Interviewer: The target is a DUF3168 domain-containing protein from Microbacterium: MKDSELKTRLCEILGAIDDFAWNPTTPYTGAEVAVFFGAIDDAPDRAVGVRLYGGSDDDDLKARKAQIWVRGARGVRGSADDIADAVFTRFDKLSREGGILGIRRESMSDQGADDSDRDLRAENYTITLDNEEALQ

The starting binder is a nanobody: EVQLVESGGGLVQPGGSLRLSCAASGFQFSLWKMSWVRQAPGKGLEWIGRISDKGNTKYNPSLKSLVTISRDNSKNTLYLQMNSLRAEDTATYYCARATGGEDALDYWGQGTTVTVSS

Folding the sequences together gives this model.
Amino acid sequence: MKDSELKTRLCEILGAIDDFAWNPTTPYTGAEVAVFFGAIDDAPDRAVGVRLYGGSDDDDLKARKAQIWVRGARGVRGSADDIADAVFTRFDKLSREGGILGIRRESMSDQGADDSDRDLRAENYTITLDNEEALQ
Amino acid sequence: EVQLVESGGGLVQPGGSLRLSCAASGFQFSLWKMSWVRQAPGKGLEWIGRISDKGNTKYNPSLKSLVTISRDNSKNTLYLQMNSLRAEDTATYYCARATGGEDALDYWGQGTTVTVSS
């Protein structure tokens, strides 16, 4: 699985969460948490962004490091925390799906509020990938 | 591999009711939003509605009074109940796995055909 394919797969998984939406080709117009491939746009307020920042290609273990940026609603303390919790809950339930064996959270980081008073979080995960080539 | 298989289609009289089923496999069904879409002969795709992993539904406003979407996560099965059927409801009905909005559908079934005719 290519890294860009993994990023897209993570966006699809996050978009499947009840209060989330992944719109790869159309603008976000609803109230759901918007999922972004990479950097989060300035709108809508409630958003997550998916980035890959490391990993290994060892024959014994194929892994990737993902950072999920989380932005909460304007002026709403706890909004980013609730969104990050929803992301964690979904990733923690994921098992042996779409080439992903599992996802584990490594760290949680409060990044304060931006200039528009939206709380930010950076949530770091390790993704263990299926070595499907060995299953011929 | 993701598989979606619709069933329950057939010939039905006007005013009748029909329940379609979609059997899902190859993914964690209980974690995904699911949708129904239909295509009348010679027409484009028409989105019917979506059900979330928690059972929350959203419908095409023009079809809301006609249809009910439900799911049974213990059976990995999606349902479409249709009532008061009319000739204009003749179509191929597809289930699809949803990742977001109406057009964010990544896997589709083969479809099941419903014909409403006297």

Where do they meet?

Designer: Numbering each chain sequentially, the binder's CDR1 loop lies against target helix residues Glu12, Ile13, Ala16, Arg90 and Lys93, and loop residue Glu97. CDR2 surrounds target Asp18, while CDR3 runs past target Trp22. All structures and binding outcomes here are computed, not measured.

Interviewer: What happens with R97N and G101K, both in CDR3?

Designer: Binder Arg97 forms a salt bridge with target Glu97 but sits near the similarly charged Arg9; binder Gly101 grazes target Trp22 and Asn23. The pair ranks worse and is dropped. No reliable pose emerges, so neither change can be singled out.

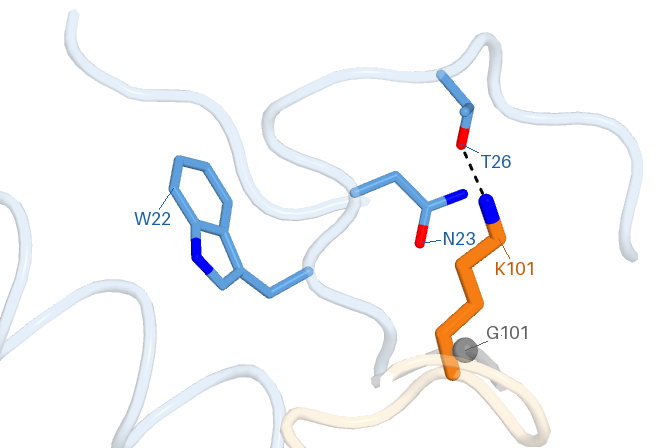
G101K beside target Trp22, Asn23 and Thr26, with the old residue gray, the new orange and the target's blue. In every panel, a dashed line is a polar contact in that particular model; only those that persist from model to model count as bonds in the text.

Interviewer: And D106S, further along CDR3?

Designer: Binder Asp106 lies close to another acid, target Glu12. The predicted effect is positive, and the change is kept. Serine only brushes Glu12, and binder Arg97 is no longer near target Arg9. Less charge repulsion is the likely benefit.

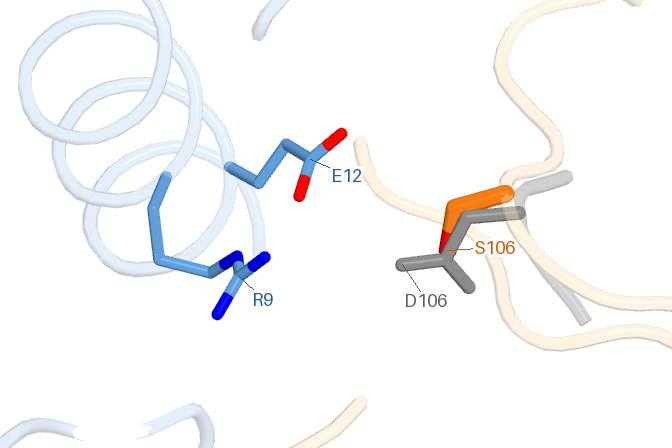
D106S with target Arg9 and Glu12.

Interviewer: What about Q28Y with G101V?

Designer: In CDR1, Gln28 hydrogen-bonds to the target backbone at Lys93 and Ser95, and meets Glu97 through packing and its own backbone. Binder Gly101 now makes a backbone hydrogen bond to target Asn23. This step ranks far worse. Its pose is uncertain, though added bulk could disturb either site.

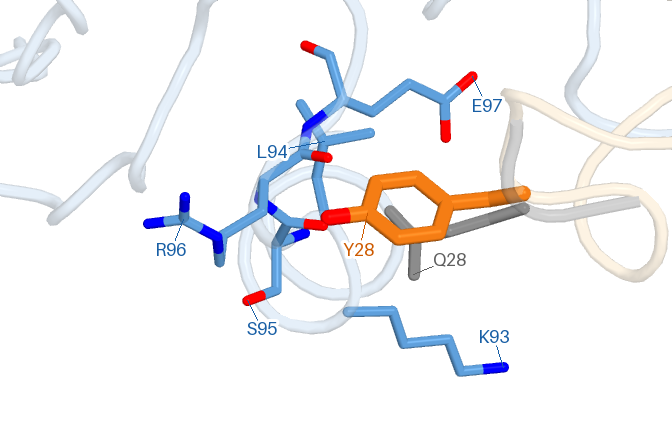
Q28Y laid onto the earlier design's pose, near target Lys93, Ser95 and Glu97.

Interviewer: How does Q28T fare?

Designer: It replaces the same glutamine linking target Lys93, Ser95 and Glu97, and is expected to give a weaker binder. Threonine hydrogen-bonds only to Glu97, probably being too short to reach the target backbone. Binder Trp32 also stops packing against Glu97, although binder Asp103 gains a bond to the backbone of target Thr26.

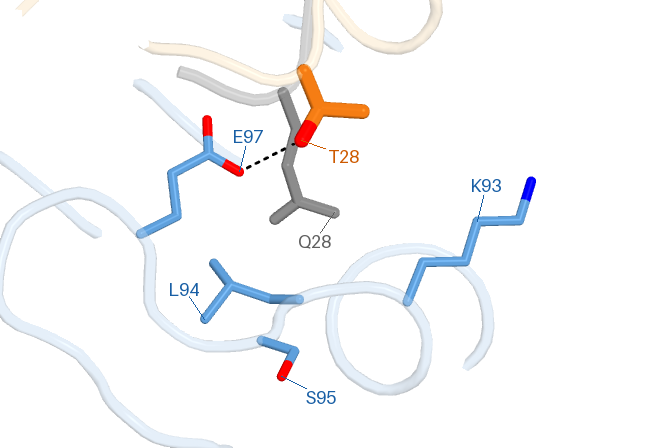
Q28T beside target Lys93, Ser95 and Glu97.

Interviewer: What do D103L and L105I do in CDR3?

Designer: Binder Asp103 rests against target Thr26, while binder Leu105 has no lasting contact. Together they rank better, and both join Ser106 in the best design so far. Neither new residue touches the target consistently, and binder Asp53 loses a hydrogen bond to the backbone of target Asp18. The contacts don't explain the gain.

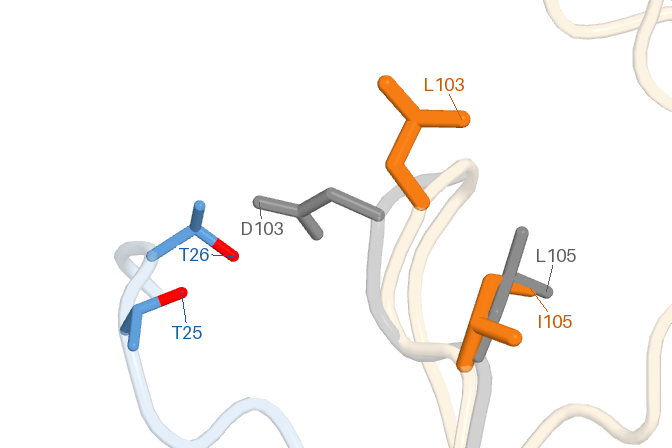
D103L and L105I near target Thr25 and Thr26.

Interviewer: And A104P, between those two?

Designer: Binder Ala104 just skims target Trp22 and Asn23. The predicted effect is strongly negative. Proline finds no stable contact, and binder Gln28 loses its bond to target Lys93, even as binder Arg97 regains its salt bridge and binder Ile105 reaches target Pro24. Proline's constrained backbone may reshape the loop.

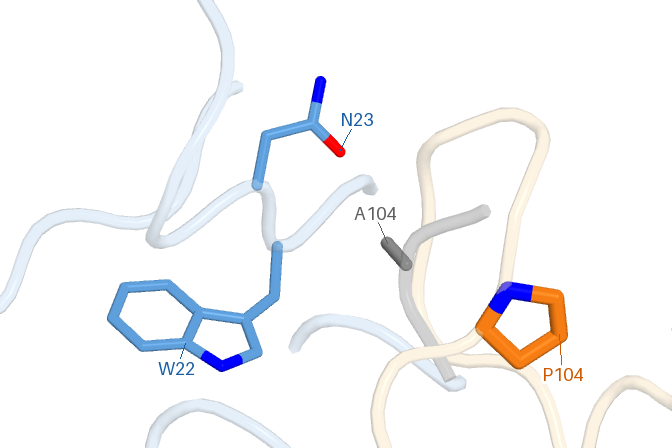
A104P with target Trp22 and Asn23.

Interviewer: What does S106H bring?

Designer: In the best design so far, Ser106 nestles against target Glu12. Histidine ranks far worse. It still touches Glu12, but the salt bridge from binder Asp53 to target Arg90 disappears. Accommodating the ring may shift the whole binder.

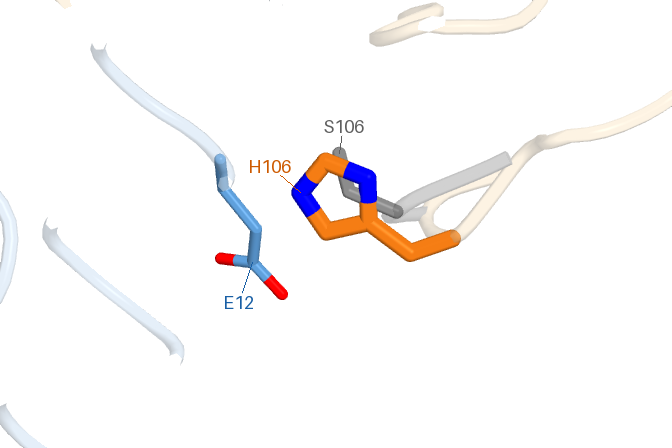
S106H next to target Glu12.

Interviewer: And S106G?

Designer: That removes the side chain lying against target Glu12, and the design is expected to be a much weaker binder. It cannot be placed with confidence. Perhaps glycine both gives up the contact and loosens the loop.

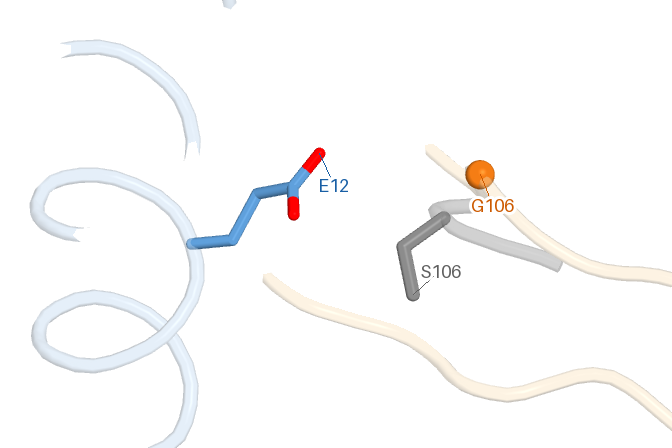
S106G next to target Glu12.

Interviewer: Back in CDR1, what about Q28K?

Designer: Binder Gln28 still bonds to target Lys93, Ser95 and Glu97. With lysine, the predicted effect is negative. It keeps the Ser95 bond and Glu97 packing but loses the other hydrogen bonds, and binder Asp53 loses its salt bridge. Length alone apparently cannot replace glutamine's amide, which both donates and accepts hydrogen bonds.

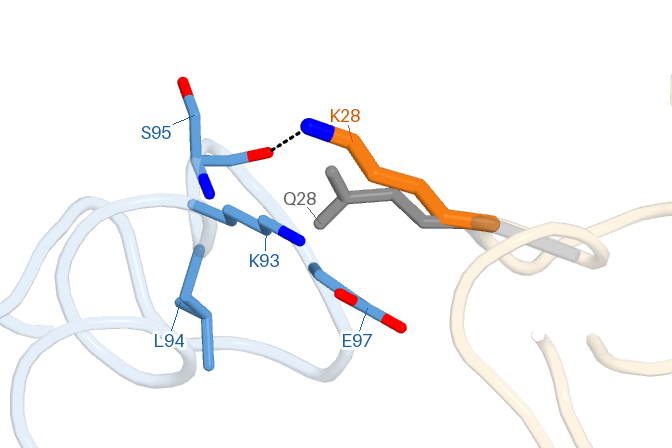
Q28K beside target Lys93, Ser95 and Glu97.

Interviewer: How does W32F, in the same loop, compare?

Designer: Binder Trp32 covers target Glu12, Ile13 and Ala16 and hydrogen-bonds to Glu97. Phenylalanine ranks far worse, with no dependable pose. Its ring is smaller and lacks tryptophan's NH, so it probably cannot do both jobs.

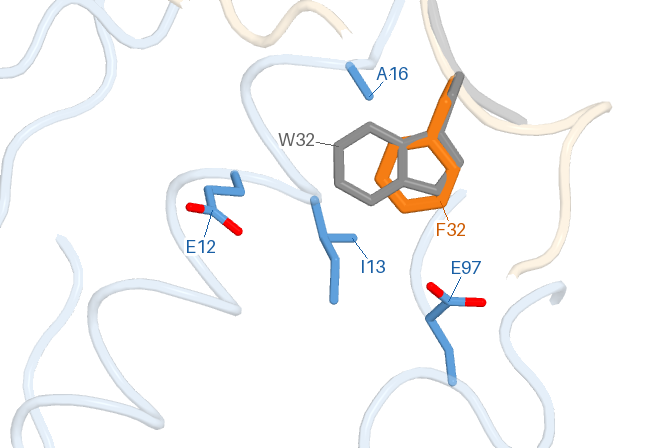
W32F among target Glu12, Ile13, Ala16 and Glu97.

Interviewer: What about Q28N?

Designer: This shortens the side chain reaching the target backbone at Lys93 and Ser95. A weaker binder is expected. Asparagine retains only its backbone bond to target Glu97, while binder Leu31 and Asp53 lose their polar links to target Arg90. The amide seems to need glutamine's full reach.

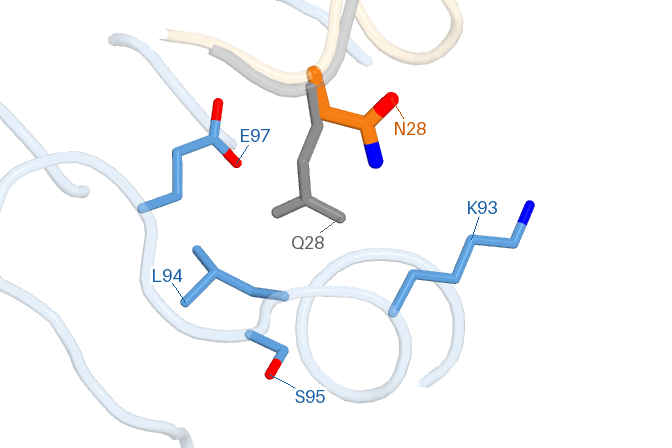
Q28N beside target Lys93, Ser95 and Glu97.

Interviewer: And S52N together with T99I?

Designer: Ser52 in CDR2 touches target Asp18. Thr99 in CDR3 lies against target Glu12 and Trp22, bonding to Trp22's backbone through both its backbone and its hydroxyl. The step ranks worse. Binder Asn52 gains a hydrogen bond to Asp18, but binder Asn56 loses its own, and Asp53 its salt bridge. Ile99 keeps threonine's contacts except the hydroxyl bond. Either change could be responsible.

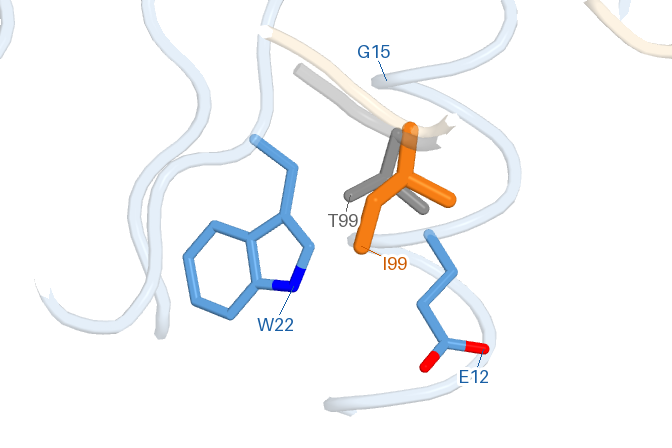
T99I with target Glu12, Gly15 and Trp22.

Interviewer: What happens with T99G?

Designer: It strips away the side chain touching target Glu12 and Trp22. The predicted effect is strongly negative, and no trustworthy pose results. Glycine could in principle keep the backbone pairing, which suggests the side chain matters too.

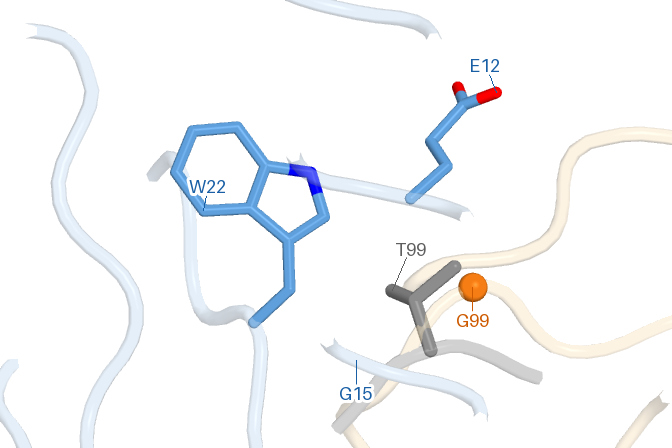
T99G with target Glu12, Gly15 and Trp22.

Interviewer: And S106D, restoring the starting residue?

Designer: The serine against target Glu12 becomes an acid again, and the design ranks far worse. Its placement is unresolved, but renewed repulsion would fit the earlier result for D106S.

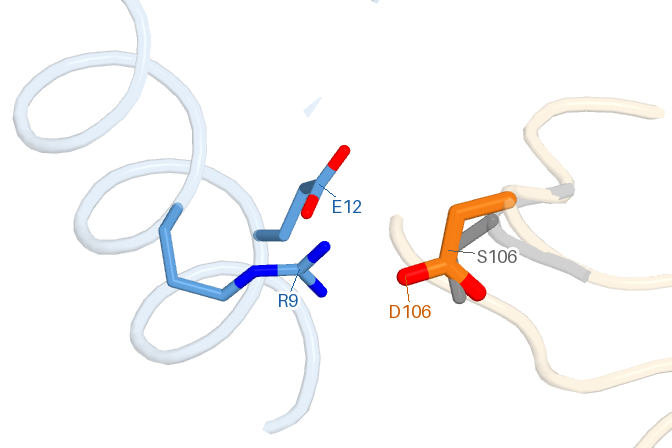
S106D near target Arg9 and Glu12.

Interviewer: How about T99F?

Designer: Again the threonine packing against target Glu12 and Trp22 goes, along with its hydroxyl bond. This is expected to be a stronger binder and becomes the best design so far. Phe99 preserves the packing and backbone pairing while extending to target Gly15 and Pro24. Binder Asp53 also recovers its bond to target Asp18's backbone. The broad ring probably covers enough surface to outweigh the lost hydroxyl.

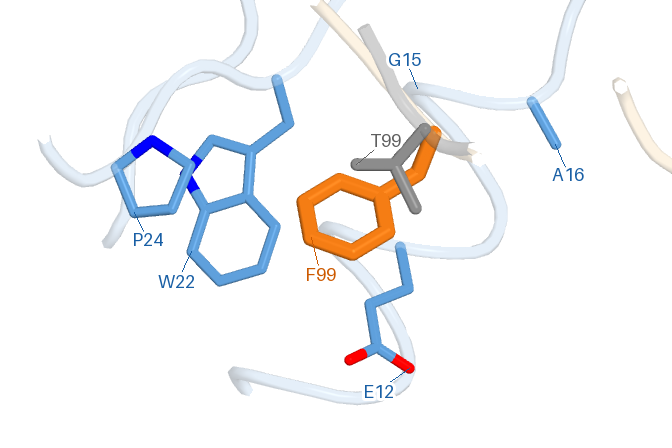
T99F among target Glu12, Gly15, Trp22 and Pro24.

Interviewer: With Phe99 in place, what does Q28Y do alone?

Designer: Binder Gln28 has its usual bonds to target Lys93, Ser95 and Glu97. Tyrosine ranks far worse. Only the Ser95 bond and Glu97 packing survive, and binder Leu31 and Asp53 lose their polar links to target Arg90. The ring likely cannot reproduce glutamine's bonding geometry.

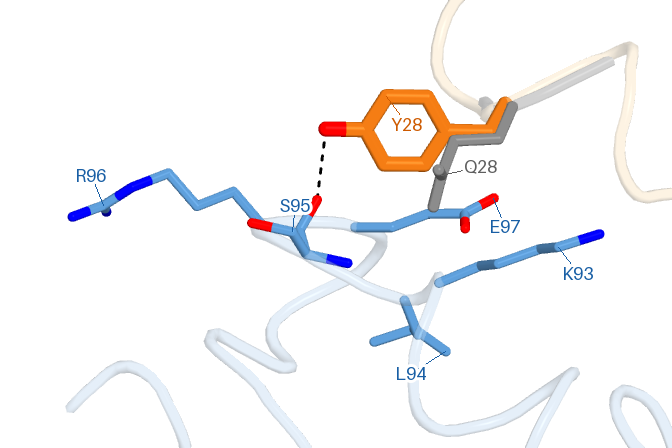
Q28Y beside target Lys93, Ser95 and Glu97.

Interviewer: And F99L?

Designer: Binder Phe99 spans target Glu12, Gly15, Trp22 and Pro24. Leucine is expected to make a much weaker binder. There is no convincing pose to inspect, but being hydrophobic appears insufficient without the ring's size and flatness.

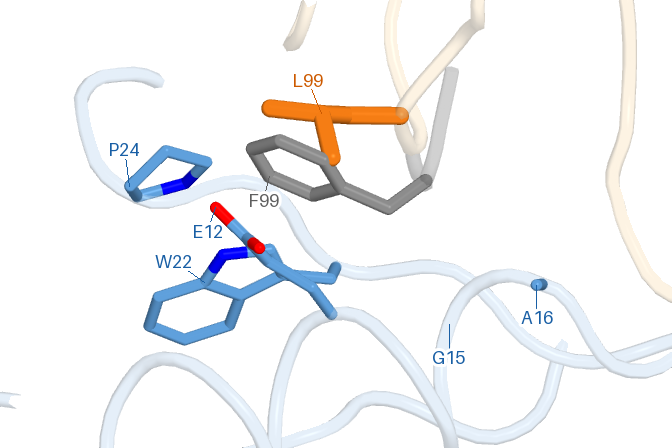
F99L among target Glu12, Gly15, Trp22 and Pro24.

Interviewer: What about F99N?

Designer: A small polar group replaces the ring covering that same patch, and the predicted effect is strongly negative. Asparagine keeps just the packing against target Glu12 and the backbone pairing with Trp22. Binder Gln28 loses its bond to target Lys93, and binder Asp53 parts from target Asp18. Reduced coverage is the likely cause.

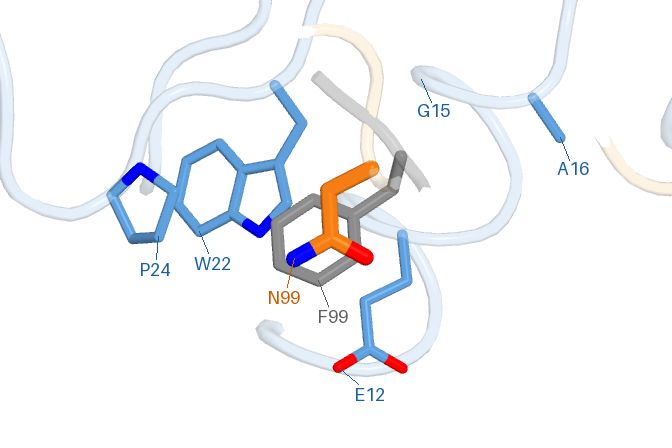
F99N among target Glu12, Gly15, Trp22 and Pro24.

Interviewer: Which design comes out best overall?

Designer: The one carrying T99F, D103L, L105I and D106S: EVQLVESGGGLVQPGGSLRLSCAASGFQFSLWKMSWVRQAPGKGLEWIGRISDKGNTKYNPSLKSLVTISRDNSKNTLYLQMNSLRAEDTATYYCARAFGGELAISYWGQGTTVTVSS

It ranks far better than the start, and its predicted interface is moderately confident.

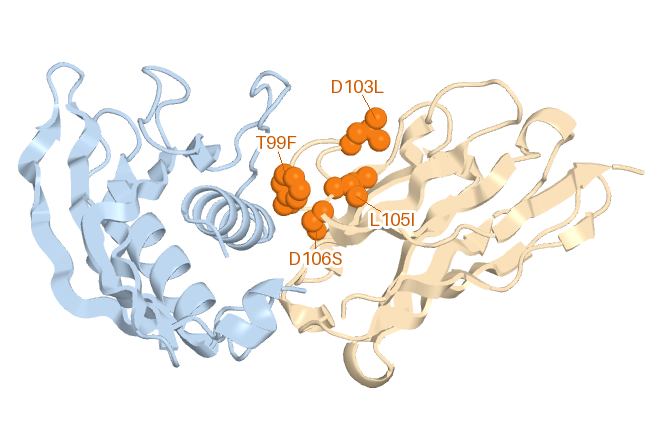
The final complex, with the target pale blue, the binder pale orange and the changed side chains as orange spheres.

Interviewer: So what does this target want from a binder?

Designer: In CDR1, the predictions favor glutamine at 28, reaching the target backbone at Lys93 and Ser95, and tryptophan at 32, covering the helix while bonding to target Glu97. In CDR3, they favor phenylalanine at 99, spreading from target Glu12 to Pro24, and a small, neutral serine at 106 beside Glu12. Binder Leu103 and Ile105 are supported only as a pair.

The modelled interface also rests on binder Lys33 bonding to the target backbone at Gly15, Ile17 and Phe20. Binder Leu31 and Asp53 hold target Arg90, binder Ser52 and Asn56 hold target Asp18, and binder Arg97 and Gly101 meet target Glu97 and Asn23 respectively, though no step isolates these positions.

The predictions argue against shorter, charged or aromatic replacements at 28, a smaller ring at 32, smaller side chains at 99, proline at 104, and aspartate, histidine or glycine at 106.